# Designing a minibinder against FliJ

The target is FliJ, a helical protein of the bacterial flagellar export apparatus. Its binding site lies along helices, where aromatic and aliphatic side chains mingle with charged and polar ones. Every structure and outcome here is computed, and none is measured.

Target sequence: MSTTQSLQVLLDRETDERDGLLAALQQAQMRAQAARAQTEQLIAYRDDYHRRWSGQFRTQATMDILRCYQDFSQRLEEAIAQQTRVATHAETQVQRAREALTAQEIRVASVRKLIERRIAEQQRAAERRDQKQTDEAAQRAAWRPTPA

Starting minibinder, 93 residues: MSKAEIKIAKQFIKFMISQIPILLETNNEILLKLALEELEKPLKKVGNYKSVIKAIKKLLKEYDETGDFEKFKEKIETFFSEELEELLKELEE

Structure prediction before any mutation:
Amino acid sequence: MSTTQSLQVLLDRETDERDGLLAALQQAQMRAQAARAQTEQLIAYRDDYHRRWSGQFRTQATMDILRCYQDFSQRLEEAIAQQTRVATHAETQVQRAREALTAQEIRVASVRKLIERRIAEQQRAAERRDQKQTDEAAQRAAWRPTPA
Amino acid sequence: MSKAEIKIAKQFIKFMISQIPILLETNNEILLKLALEELEKPLKKVGNYKSVIKAIKKLLKEYDETGDFEKFKEKIETFFSEELEELLKELEE
């Protein structure tokens, strides 16, 4: 296996890993979008709940009914806080996946550049050998021994 | 417990039951679980609803064990139409 063939095998391997990291990024983005959507639904419901609660029960509140609404409101705020942490974690995983993909894309680009340089060097060496052979053939064709 | 306190607990139960159709449309498991869980305390306060409380606990336990959200929604829809709507009528009086 030539050195260029070895580099091509490496490039293929590094590209396969890049493709896997791209899929991982896409999955992380889907999870983050879903988590954001769920958080937004909780917040929207909380706002609507407080609006309905305030309008419907404000004039009739006793300590017992107020405690029930405060208990649910507290549970809803806790759920929002927890879901916000889930969404923040999901966004962090997107960033980590993006960083991993970027690092791998740099590795792929580096291997590709190395292959390009190797091929260019091989072409220049081949052109030098061909020119030398052409020059040597022209020298032989022009050379005529003189009887001494 | 005073009649006023029972009347207010009934008002809260009616309000929370009215949220269930809205929450089913959101497809949000967190909100559906919260709504069911928050019915237990006021139902205990009013009294005579142990079977409804047991049904709520069974629904929550089955979802926690299976993780099957679509089945959870189907059972909540059935629970709402067969039991909670009737409970609403009882609480009106």

The binder meets FliJ mainly through its first two helices. Each candidate carries one or more binder substitutions, chosen by a script, and is made from and compared with the best design so far.

## 1. L23Y

Q: What happens when the binder's Leu23 becomes tyrosine?

A: L23Y comes out far behind in the prediction and is dropped. Leu23, in helix 1, rests against the target's Tyr45, whereas with tyrosine no reliable binding arrangement emerges. The larger, polar-tipped ring may not fit the available space.

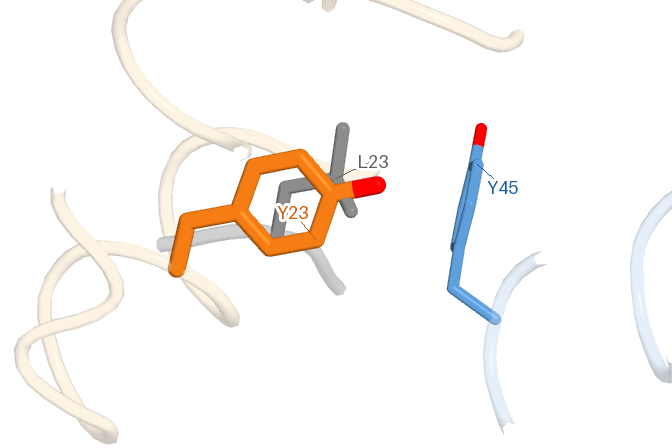
L23Y beside the target's Tyr45, with the old side chain gray, the new one orange and target residues blue. Only one of the repeated predictions is pictured each time, with dashes for its possible hydrogen bonds; some don't hold up in repeat predictions, and the text doesn't count them.

## 2. F15I

Q: How does isoleucine fare in place of the binder's Phe15?

A: F15I is predicted to be harmful and is not kept. This helix 1 phenylalanine lies against the target's Tyr49, and without it the binder's placement becomes uncertain. Isoleucine is also hydrophobic, but being shorter and branched near the backbone, it may not reach as well.

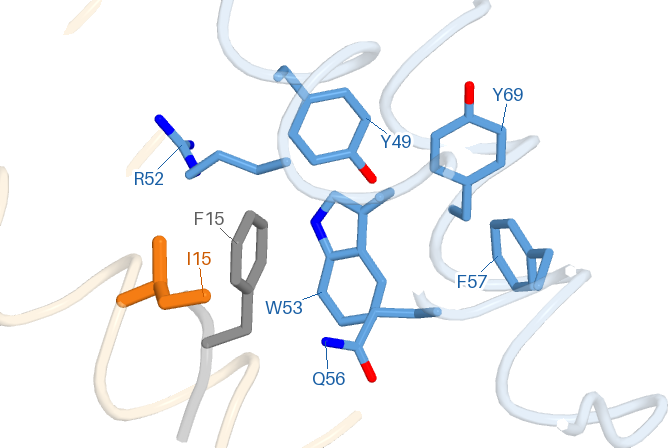
F15I with the target's Tyr49, Arg52, Trp53 and Phe57.

## 3. L23W

Q: What does tryptophan do at binder position 23?

A: L23W is expected to hurt, so leucine stays. A dependable model of the complex again gives way to an uncertain one. Both aromatic replacements fall behind, suggesting that the spot beside the target's Tyr45 suits a more compact side chain.

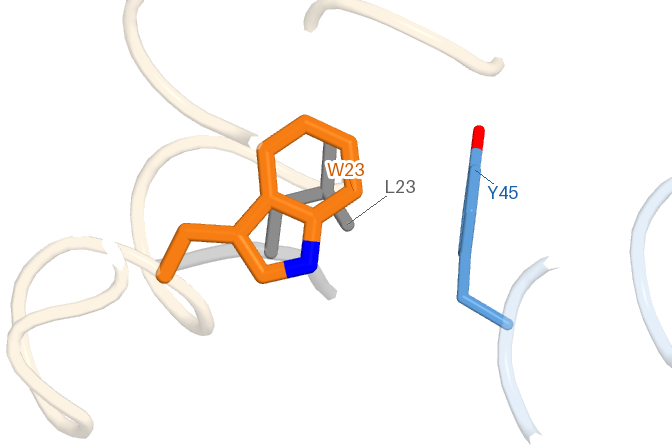
L23W next to the target's Tyr45.

## 4. E38Q

Q: What follows from removing the charge of the binder's Glu38, in helix 2?

A: E38Q comes out ahead in the prediction and becomes the best design so far. Glutamine stays against the target's Phe72 but gives up glutamate's salt bridge and packing with Arg75. Meanwhile the binder's Ile8 reaches the target's Gln60, and its Phe12 meets the target's Trp53 and Phe57, although some other contacts lapse. This new helix 1 packing may outweigh the lost charge pair.

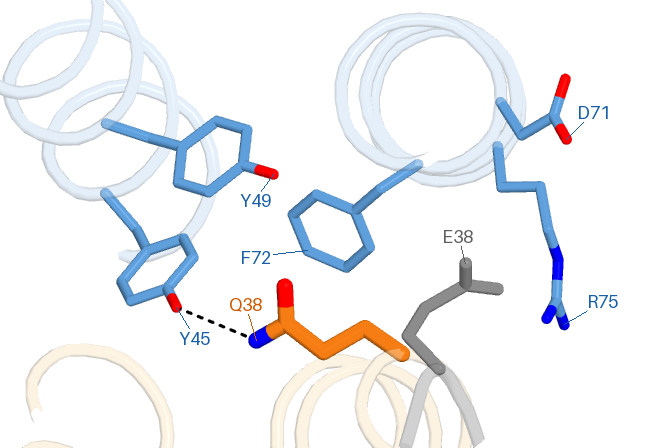
E38Q among the target's Asp71, Phe72 and Arg75.

## 5. M1E, Q19N, L31I and E37A

Q: How do M1E, Q19N, L31I and E37A act together?

A: The candidate is predicted to bind more weakly and is set aside. The binder's Asn19 adds hydrogen bonds to the target's Tyr45 and Arg52, and its Ile31 extends leucine's contacts to the target's Phe72 and Leu76. However, the binder's Ala37 loses the salt bridge to the target's Arg75, while position 1 remains free. That lost bridge is a plausible cause, though untested alone.

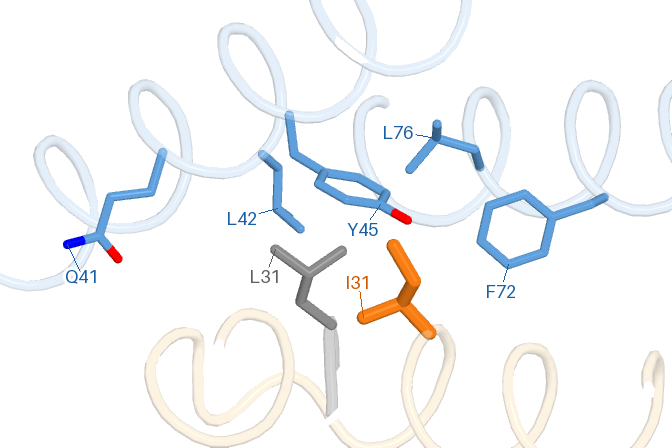
L31I with the target's Leu42, Tyr45, Phe72 and Leu76.

## 6. M1I, E5P, Q11Y and E37D

Q: What comes of combining M1I, E5P, Q11Y and E37D?

A: Together they are predicted to be deleterious, and none is retained. The binder shifts, bringing its Ile1, Pro5 and Tyr11 against the target's Cys68, Asp64 and Trp53, respectively. Its Asp37 still pairs with the target's Arg75, but its Phe12 leaves the target's Trp53 and Phe57. The shift, or proline disturbing helix 1, could be responsible.

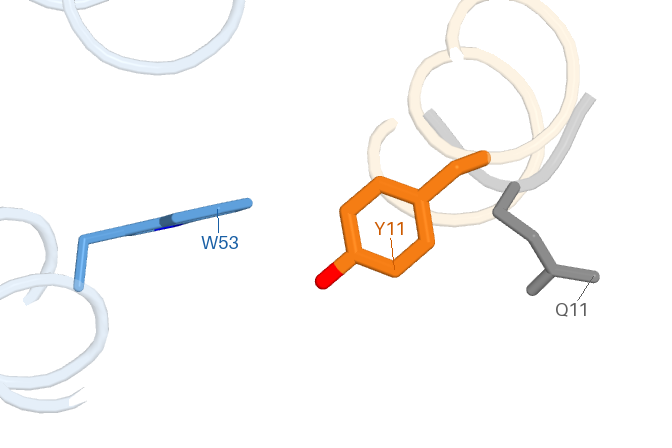
Q11Y near the target's Trp53, with the old binder laid onto the new pose.

## 7. P42E

Q: What if the binder's Pro42, in helix 2, becomes glutamate?

A: P42E is predicted to be helpful and is carried forward. Proline touches the target's Cys68, while glutamate sits near the like-charged Asp71, which hardly explains a gain. Removing a proline may steady the helix. Elsewhere, the binder's Gln38 gains a hydrogen bond to the target's Asp71, and its Ile8 moves from the target's Gln60 to Ile65.

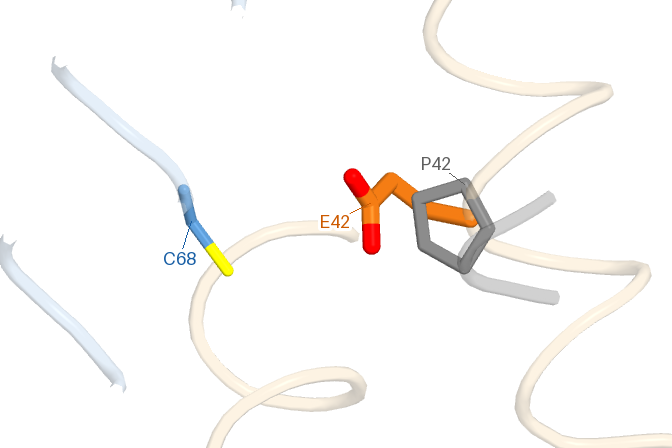
P42E by the target's Cys68, with the old binder superimposed on the new pose.

## 8. F12L

Q: What is the effect of leucine in place of the binder's Phe12?

A: The prediction puts F12L behind, so phenylalanine remains. Either side chain reaches from helix 1 to the target's Cys68, but with leucine the binder's Phe15 loses the target's Phe57. The cost may therefore be indirect, arising from how neighboring residues settle.

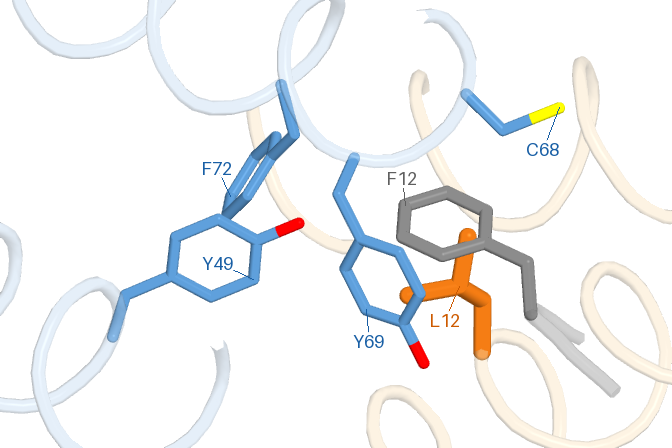
F12L with the target's Tyr49, Cys68, Tyr69 and Phe72.

## 9. F15M, Q19E, E29A and T78K

Q: Where do F15M, Q19E, E29A and T78K leave the design?

A: This candidate is predicted to bind more tightly, and all four substitutions are adopted. The binder's Met15 trades phenylalanine's contacts with the target's Tyr49, Arg52 and Phe57 for Trp53, Cys68 and Tyr69. The binder's Glu19 keeps glutamine's hydrogen bond to the target's Tyr45, adds one to Trp53, lies against Tyr49 and forms a salt bridge with Arg52.

The binder's Ala29 and Lys78 make no lasting contact, while its Lys7 now pairs with the target's Asp64. Flexible methionine and complementary charge may both contribute, but this candidate cannot separate them.

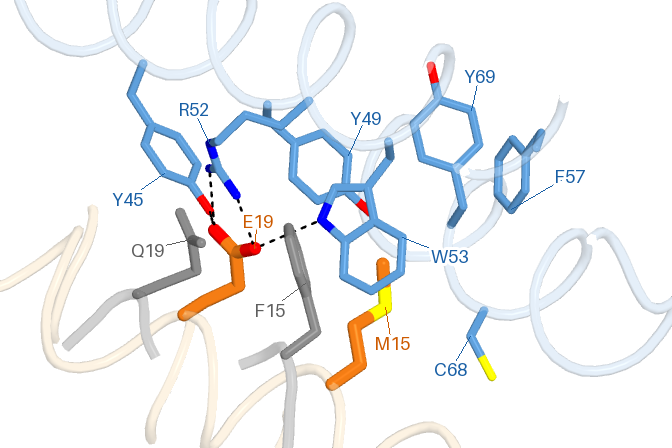
F15M and Q19E among the target's Tyr45, Tyr49, Arg52, Trp53, Cys68 and Tyr69.

## 10. E19Q

Q: What happens if binder position 19 alone returns to glutamine?

A: E19Q is expected to hurt, and glutamate stays. Glutamine hydrogen-bonds to the target's Tyr45 and Arg52, but the salt bridge and the contacts with Trp53 and Tyr49 disappear. The binder's Lys7 also loses the target's Asp64. Because the two side chains are similar in size, this comparison points to the negative charge as useful.

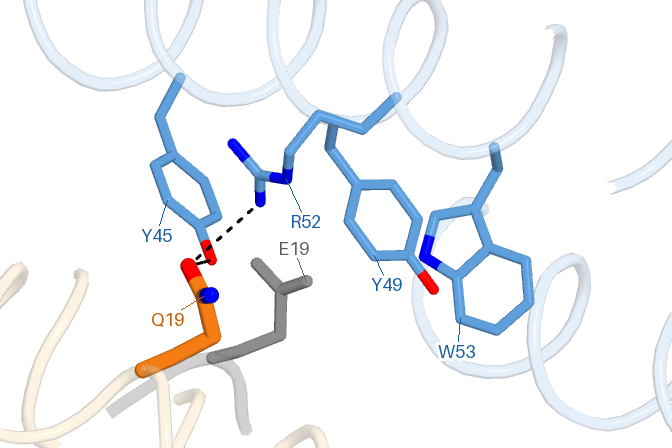
E19Q with the target's Tyr45, Tyr49, Arg52 and Trp53.

## 11. E93Q

Q: How does the design respond when the binder's last residue, Glu93, becomes glutamine?

A: E93Q is predicted to be neutral and is not adopted. Neither side chain stays in touch with FliJ, which probably explains why charge matters little here.

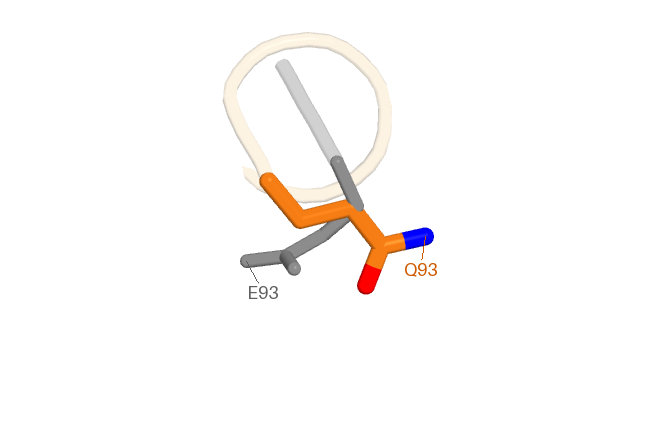
E93Q, with no target residue close enough to be drawn.

## 12. S18D, I22S, N27Q and L34R

Q: What is the joint effect of S18D, I22S, N27Q and L34R?

A: The set is predicted to be strongly deleterious and is discarded. The binder's Leu34, in helix 2, lies against the target's Phe72, Arg75 and Leu76. Arginine there gains a salt bridge to the target's Glu78, but leaves Phe72 and Leu76 and brings positive charge beside Arg75.

The binder's Ser22 loses isoleucine's contact with the target's Arg52, its Asp18 holds no contact, and its Gln27 gains a backbone hydrogen bond with the target's Gln38. Lost hydrophobic packing is a likely cause, though no substitution is isolated.

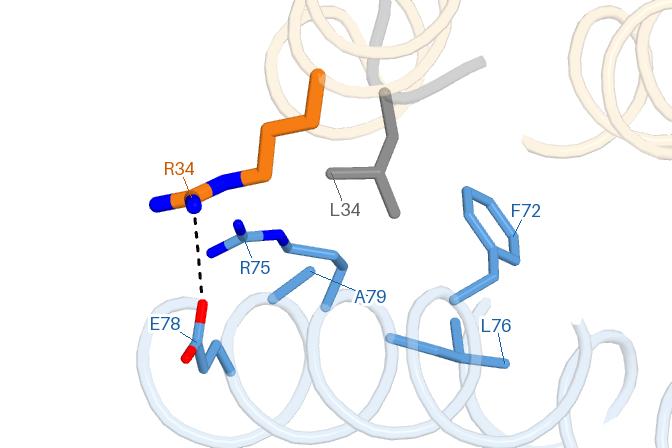
L34R with the target's Phe72, Arg75, Leu76 and Glu78.

## 13. L31K

Q: How does lysine behave in place of the binder's Leu31, in helix 2?

A: L31K is predicted to bind much more weakly, so leucine is retained. Lysine still touches the target's Leu42 and Tyr45, and even adds a hydrogen bond to the backbone of Gln41. That bond probably cannot repay the cost of drawing a charged group out of water into a hydrophobic patch.

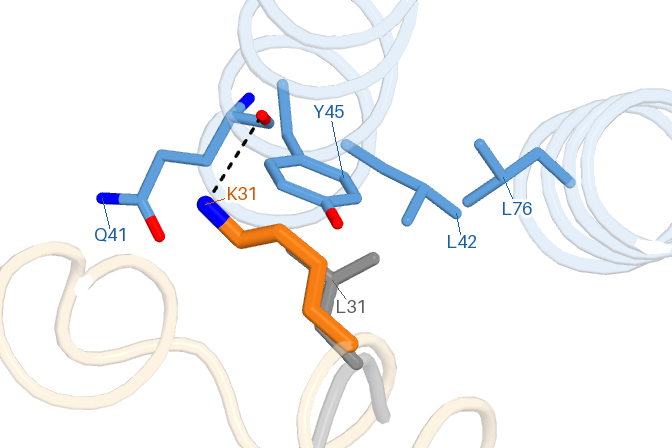
L31K against the target's Gln41, Leu42, Tyr45 and Leu76.

## 14. F12A

Q: What if the binder's Phe12 shrinks to alanine?

A: F12A is predicted to be harmless, with no clear gain, and the best design so far stands. Phenylalanine now touches the target's Cys68, Asp71 and Phe72, whereas alanine keeps only Cys68. The ring thus seems dispensable in this design. Leucine fell behind in an earlier background, and neither size nor the contacts explain the difference.

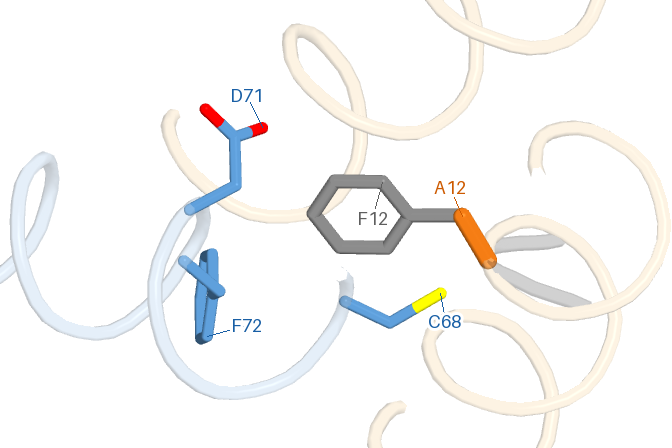
F12A with the target's Cys68, Asp71 and Phe72.

## 15. F12L, M15I, I17A and E40A

Q: What results from F12L, M15I, I17A and E40A together?

A: They come out behind in the prediction and are not kept. The binder's Leu12 retains the target's Cys68 but swaps Asp71 and Phe72 for Asp64 and Ile65. The binder's Ile15 keeps the target's Trp53 yet loses Cys68 and Tyr69. Binder positions 17 and 40 remain off the interface. F12L and isoleucine at position 15 each fared poorly earlier, so either may contribute.

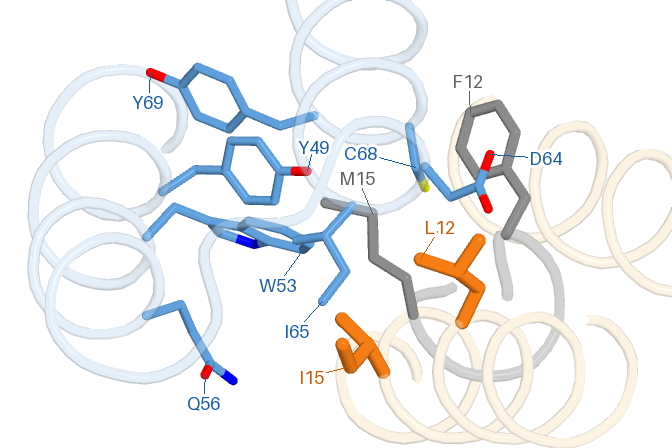
F12L and M15I with the target's Trp53, Asp64, Ile65, Cys68 and Tyr69.

## 16. I8V, I22V, I30F and Q38F

Q: How does the combination of I8V, I22V, I30F and Q38F fare?

A: It is expected to hurt badly and is dropped. The binder's Phe30 loses isoleucine's hold on the target's Leu42 and Gln83, and its Phe38 touches the target's Phe72 but cannot keep glutamine's hydrogen bond to Arg75. The shorter binder valines at positions 8 and 22 lose the target's Arg67 and Arg52, respectively, though the first gains Ile65. Poorer fit at several places may add up.

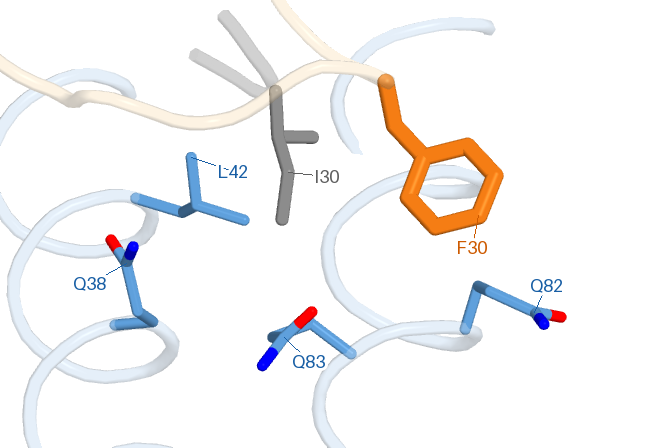
I30F near the target's Gln38, Leu42, Gln82 and Gln83.

## The final design

Candidate 9 is the overall best, carrying F15M, Q19E, E29A, E38Q, P42E and T78K. It comes out far ahead of the start in the prediction, with a confidently modelled interface.

Final sequence: MSKAEIKIAKQFIKMMISEIPILLETNNAILLKLALEQLEKELKKVGNYKSVIKAIKKLLKEYDETGDFEKFKEKIEKFFSEELEELLKELEE

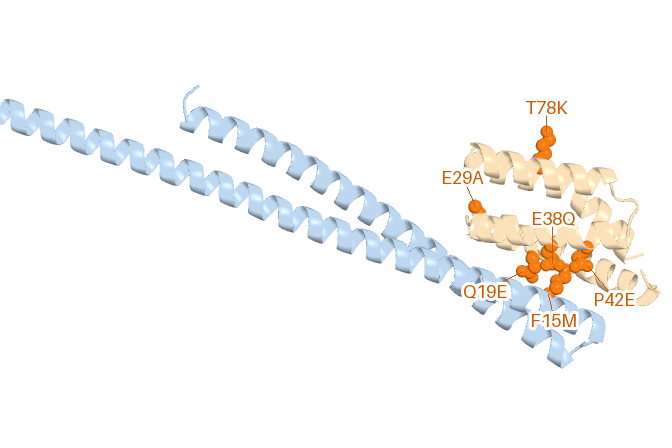
The whole final complex, with the target pale blue, the binder pale orange and side chains that differ from the start as orange spheres.

## What FliJ wants from a binder

The predictions favor medium-sized hydrophobic side chains at the center. The binder's Leu23 and Leu31 cover the target's Tyr45, while its Ile30 and Leu34 extend the packing across the target's Leu42, Phe72 and Leu76. The binder's Met15 reaches the target's Trp53, Cys68 and Tyr69. The evidence is most direct at positions 23 and 31, which were each changed alone.

Around this core, the predictions favor glutamate at binder position 19, facing the target's Arg52, neutral glutamine at 38, and glutamate over proline at 42. The binder's Glu37 and Lys7 pair with the target's Arg75 and Asp64, though neither is tested alone. Binder position 12 tolerates alanine, and 93 tolerates glutamine.

The predictions argue against large aromatics at binder position 23, lysine at 31, isoleucine at 15 and leucine at 12, and less directly against arginine at 34 and phenylalanine at 30. In these models, an extra hydrogen bond or salt bridge is no guarantee of improvement when it intrudes on the hydrophobic core.